Side-chain changes in a minibinder against an actinomycete DUF2267 protein

A polar surface poses a difficult problem for a binder, because its side chains are already well solvated and every hydrogen bond to water that is given up must be repaid. The site considered here, on a DUF2267 domain-containing protein from Actinomycetes, was of this kind: its helices and connecting loop offered histidines, glutamines and acidic residues, with little hydrophobic surface. All structures and outcomes below were predicted computationally, and none was tested experimentally.

Target sequence: MQEHEFVSAVQQSARIPDHEHAVQAIRATLMVLGQRLSTEAADLAAQLPGELADAVPTDGSVERFDLAEFYRRVAEAEGQGCTPEQARQHARAVTAALREAVGAEYLRVLDQLPADYGDLTHTENAQH

Starting binder sequence: MKLIDGKESVRQDEDGNWVAIYLYLFEGEEEPDPLEMPGFKTKKEAKKMSKEFAKSMEEYYNR

The 63-residue binder met the site with both its sheet and its helix. Its third strand ran past target S8, Q11, Q12 and R15, its helix covered target P17 to E20 and V23, and several of its side chains gathered around target H4. Each step was made on the baseline, meaning the best design up to that point, and was compared with it. All changes refer to binder residues.

Step 1 introduced E59A in the helix, where the glutamate had no persistent contact with the target. The change was predicted to be neutral and was not kept. Alanine likewise stayed clear of the target. A salt bridge between binder R63 and target E20 disappeared, apparently at little cost.

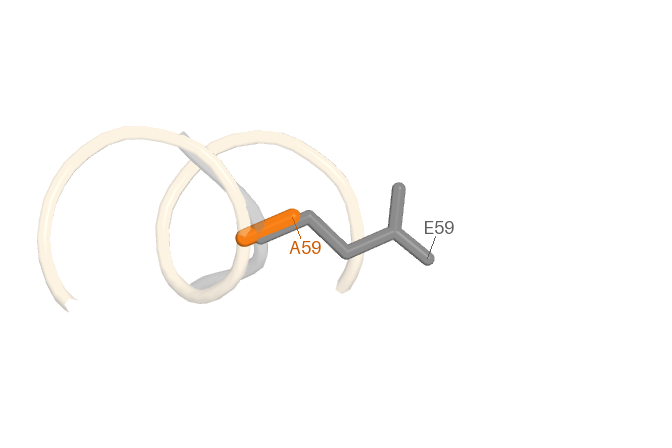
E59A, with no target residue near enough to draw; close-ups show the old side chain in gray, the new one in orange and any target residues in blue. The close-ups each come from a single predicted structure, whose polar contacts are dashed; the text follows the consensus of the predictions, so the two can differ.

Step 2 combined V10A, at a first-strand position with no lasting target contact, with D33S in the third strand, where the aspartate lay against target H4 and near target E5. The pair was predicted to be beneficial and entered the baseline. Binder A10 remained out of contact, S33 only grazed target H4 and E5, and the salt bridge of binder R63 was again lost. Relief of repulsion between carboxylates was a plausible reason for the gain, although neither change was tested alone.

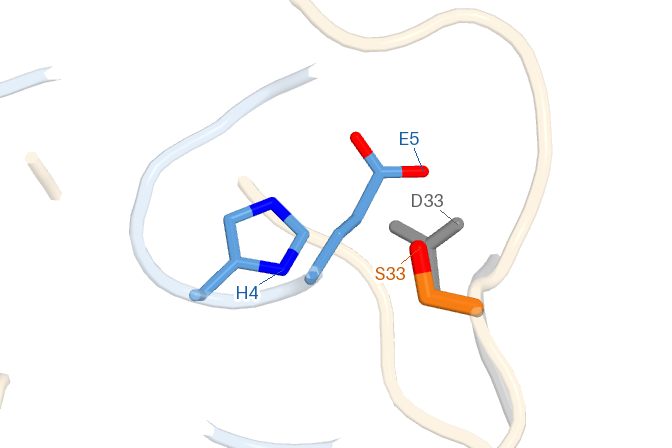
D33S beside target H4 and E5.

In step 3, F26K replaced a second-strand phenylalanine that rested against target H4. This was expected to hurt greatly, and the baseline stood. The variant could not be placed reliably on the target. A flexible, charged lysine was probably a poor substitute for a flat ring next to the imidazole.

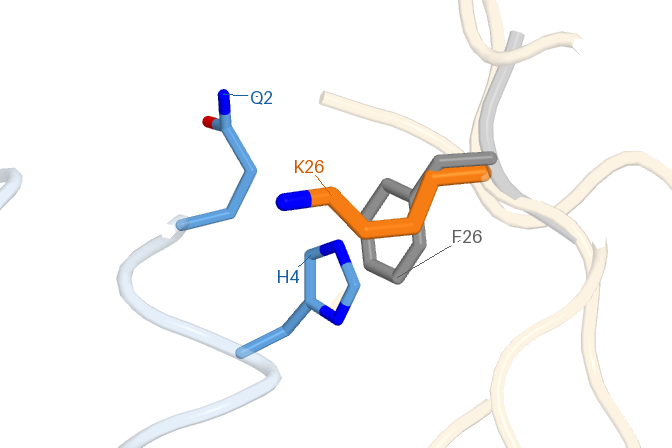
F26K near target Q2 and H4, with the variant superimposed on the baseline pose.

Step 4 made the change E36R in the third strand, where the glutamate hydrogen-bonded to target Q12 through its backbone. The prediction was neutral, so glutamate stayed. Arginine formed the same bond, which suggested that the main chain mattered more here than the charge of the side chain.

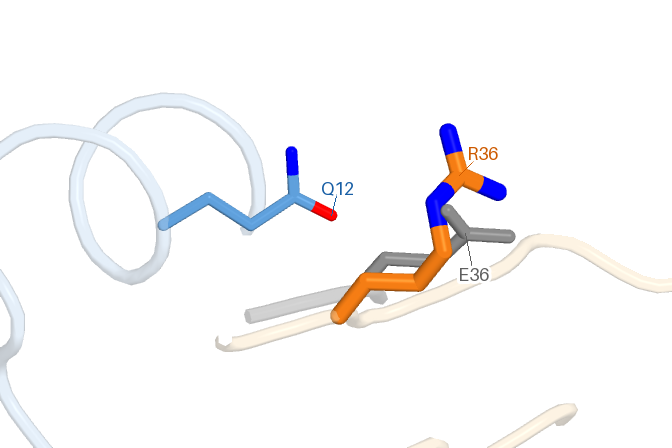
E36R next to target Q12.

Step 5 paired E36K, at that same backbone contact, with M37I, whose methionine lay along target R15. Together they were predicted to be deleterious and were discarded. Both contacts survived, but binder L35 no longer touched target S8. A β-branched isoleucine might have altered how the strand sat, though its effect was not separated from that of the lysine.

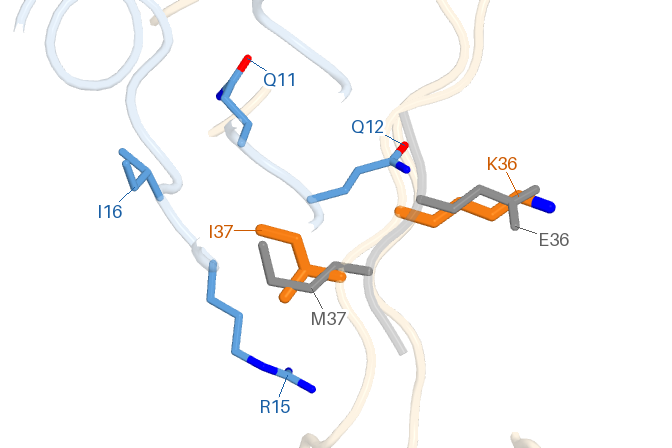
M37I and E36K with target Q11, Q12, R15 and I16.

In step 6, E36D shortened the residue bonded to target Q12, while Y60E replaced a helix tyrosine that covered target H19, E20 and V23. The combination was expected to hurt severely and was dropped. No dependable binding geometry emerged. Glutamate would have removed a broad packing surface and brought negative charge near target E20, but a contribution from the aspartate could not be excluded.

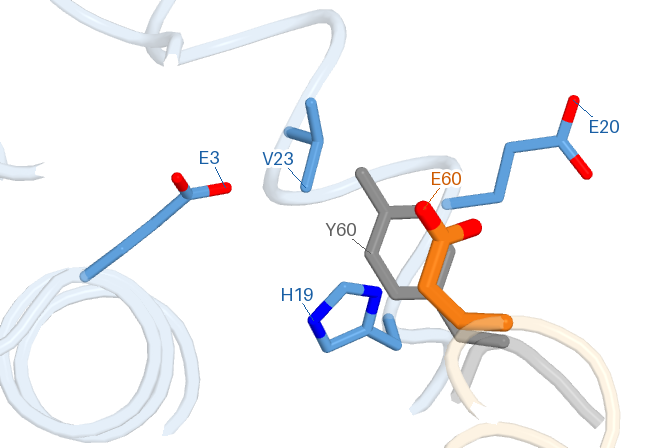
Y60E among target E3, H19, E20 and V23.

Step 7 altered the helix with F53W and Y61S. The phenylalanine had contacted target P17, and the tyrosine had touched target H4 and H19 while hydrogen-bonding to the latter. This variant was predicted to be strongly deleterious, leaving the baseline in place. Its position on the target was uncertain. Crowding by the larger indole, a gap left by the small serine, or both could have been responsible.

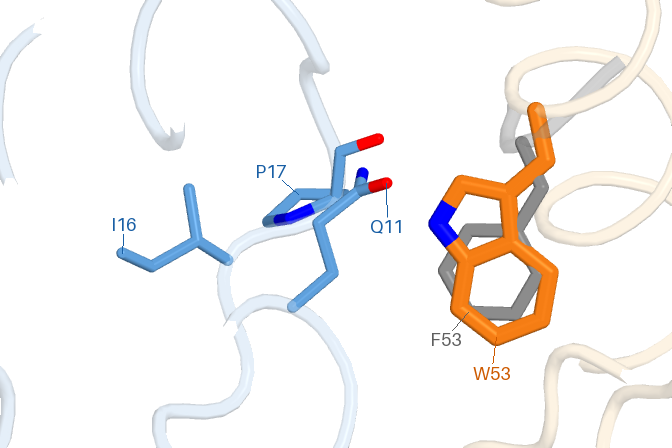
F53W with target Q11, I16 and P17.

Step 8 joined M37I, at the methionine beside target R15, with S50M, at a helix serine that made no regular target contact. The changes were expected to hurt substantially and were not retained. Isoleucine touched target Q12 as well as R15, binder M50 stayed off the target, and binder L35 lost its contact with target Q11. As in step 5, packing along the third strand appeared disturbed, although added bulk at position 50 may also have strained the binder itself.

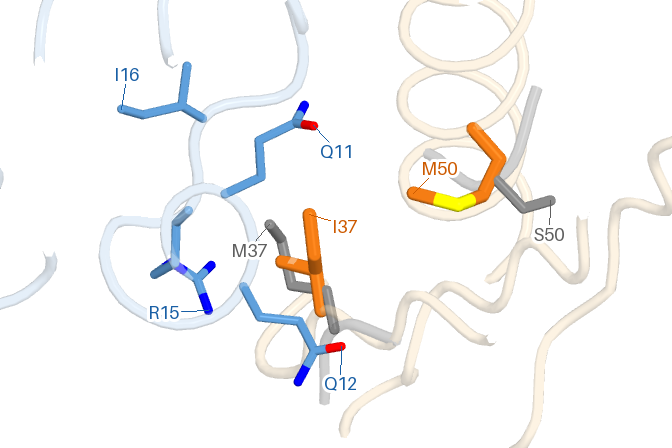
M37I and S50M, shown with target Q11, Q12, R15 and I16.

In step 9, M37I was accompanied by Y60Q, altering both the contact with target R15 and the ring over target H19, E20 and V23. A strongly deleterious effect was predicted, and neither change was kept. The model found no convincing arrangement of the complex. Because glutamine is uncharged, repulsion could not be a shared explanation for steps 6 and 9. Loss of the ring fitted both, with the caveat that each carried another change.

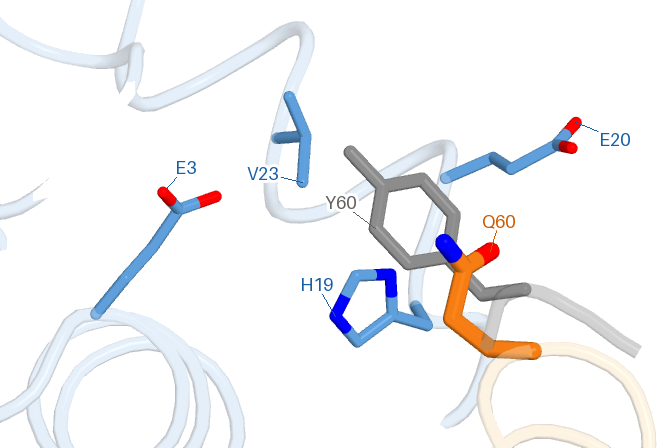
Y60Q facing target E3, H19, E20 and V23.

Step 10 tested Y24F with Y60N. Binder Y24, in the second strand, lay against target H4 and hydrogen-bonded to that residue, including its backbone, and to target S8; binder Y60 covered the patch described above. The pair was expected to hurt badly and was set aside. No reliable complex was obtained. Phenylalanine lacks the hydrogen-bonding hydroxyl and asparagine lacks the ring, so either part of the interface may have given way.

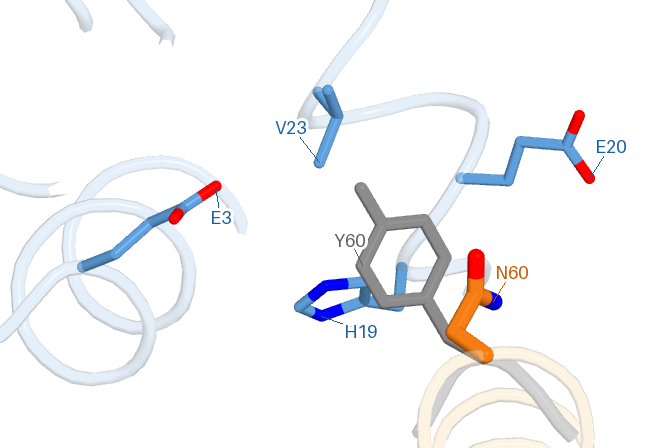
Y60N alongside target E3, H19, E20 and V23.

Step 11 introduced F53L at the helix position that contacted target P17. The change was predicted to be strongly beneficial and joined V10A and D33S in the baseline. Leucine preserved the proline contact, and binder S56 gained a hydrogen bond to target D18, although binder E29 also came close to the like-charged target E5. The smaller aliphatic side chain may have let the helix settle more comfortably against the target loop, a reading compatible with the tryptophan variant of step 7.

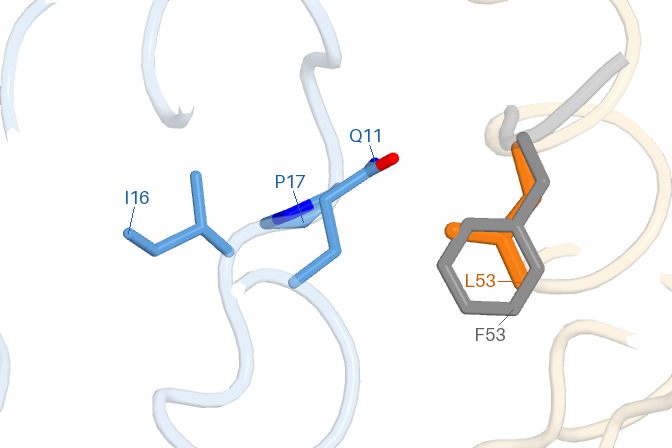
F53L near target Q11, I16 and P17.

In step 12, Y61A removed the tyrosine that spanned target H4 and H19 and hydrogen-bonded to H19. It was expected to hurt considerably, so tyrosine was retained. The alanine variant had no well-defined placement. This single change pointed to binder Y61 as an anchor, in agreement with step 7, without distinguishing the role of its ring from that of its hydroxyl.

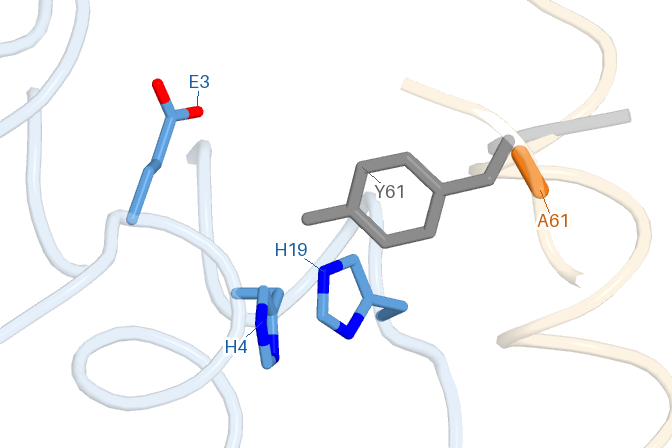
Y61A with target E3, H4 and H19, the variant being overlaid on the baseline pose.

Step 13 returned to the backbone contact with target Q12 through E36Y. This was predicted to be neutral and was not adopted. The main-chain bond persisted with tyrosine, as it had with arginine and lysine, again implying a minor role for the side chain.

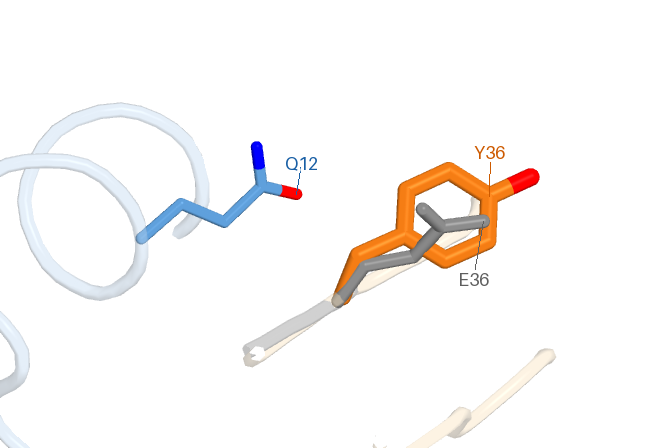
E36Y beside target Q12.

Step 14 combined Y24F and F26R. Both original rings rested on target H4, and the tyrosine also hydrogen-bonded to target H4 and S8. The result was predicted to be highly deleterious, and the baseline was unchanged. The binder was modelled in a different pose, with its F24 against target A115 and D116 and its R26 against target A115. These contacts probably reflected a weakened hold on the original site, which could not be assigned to either change individually.

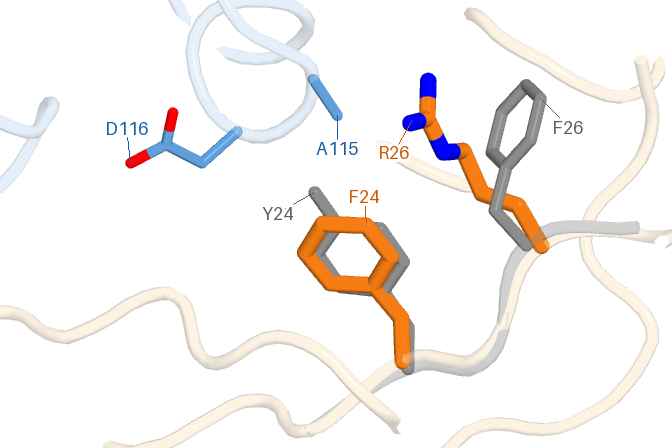
Y24F and F26R with target A115 and D116, the baseline binder being superimposed on the variant's pose.

In step 15, F26K was applied to the baseline containing L53, again replacing the ring next to target H4. The change was expected to hurt markedly and was rejected. This time lysine was modelled in contact with target H4. Binder M37 reached target Q11, and binder S56 exchanged its hydrogen bond to target D18 for one to the backbone of target P17. Merely touching the histidine thus seemed insufficient, and the ring may also have held the surrounding interface in position.

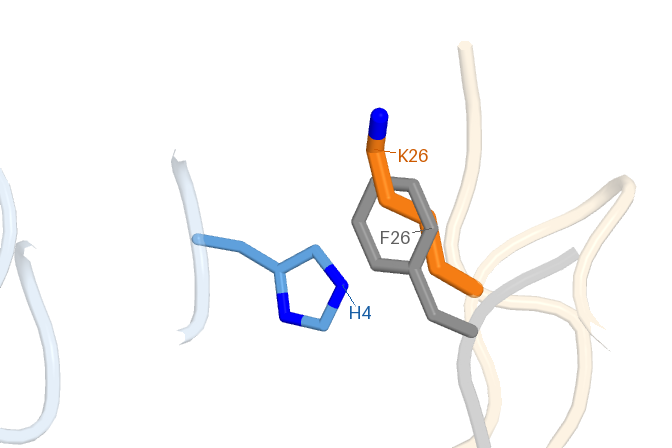
F26K next to target H4.

Step 16 made the change P34T at a third-strand proline with no sustained target contact. Its predicted effect was neutral, and proline was kept. Threonine did not engage the target either, which presumably explained the tolerance.

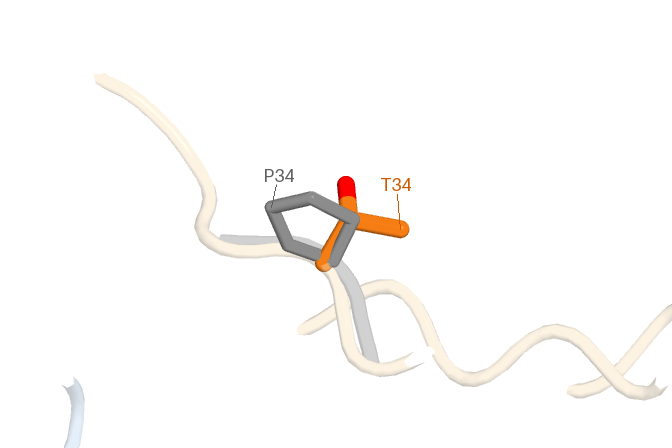
P34T, with no target residue close enough to be shown.

The best design overall was that of step 11, carrying V10A, D33S and F53L. Together these changes were predicted to be strongly beneficial relative to the start, and the interface was modelled with confidence.

Final binder sequence: MKLIDGKESARQDEDGNWVAIYLYLFEGEEEPSPLEMPGFKTKKEAKKMSKELAKSMEEYYNR

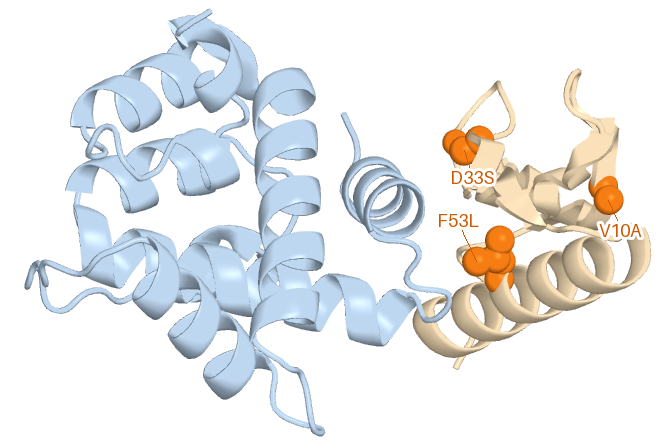
The final complex, with the target in pale blue, the binder in pale orange and the side chains that differ from the start as orange spheres.

Overall, the predictions favored aromatic side chains around the target's histidines. Binder Y24 and F26 met target H4, with Y24 also hydrogen-bonding to target S8; binder Y61 bridged target H4 and H19; and binder Y60 covered target H19, E20 and V23. Single changes supported this preference at positions 26 and 61, whereas the evidence at 24 and 60 came only from paired changes. At the target loop, the predictions preferred leucine to phenylalanine at binder position 53, beside M49 on target P17, with the small polar binder S56 bonding to target D18 and the backbone of H19.

Along the third strand, the favored design kept the nonpolar L35 and M37 against the target stretch from S8 to I16, and used the backbones of binder residues 36 and 38 to bond to target Q12 and R15. Binder positions 34, 36 and 59 tolerated the single changes tried. The predictions argued against exchanging the rings around the histidines for small, polar or charged residues and, more tentatively, against isoleucine at position 37 or an acidic side chain at position 33, next to target E5.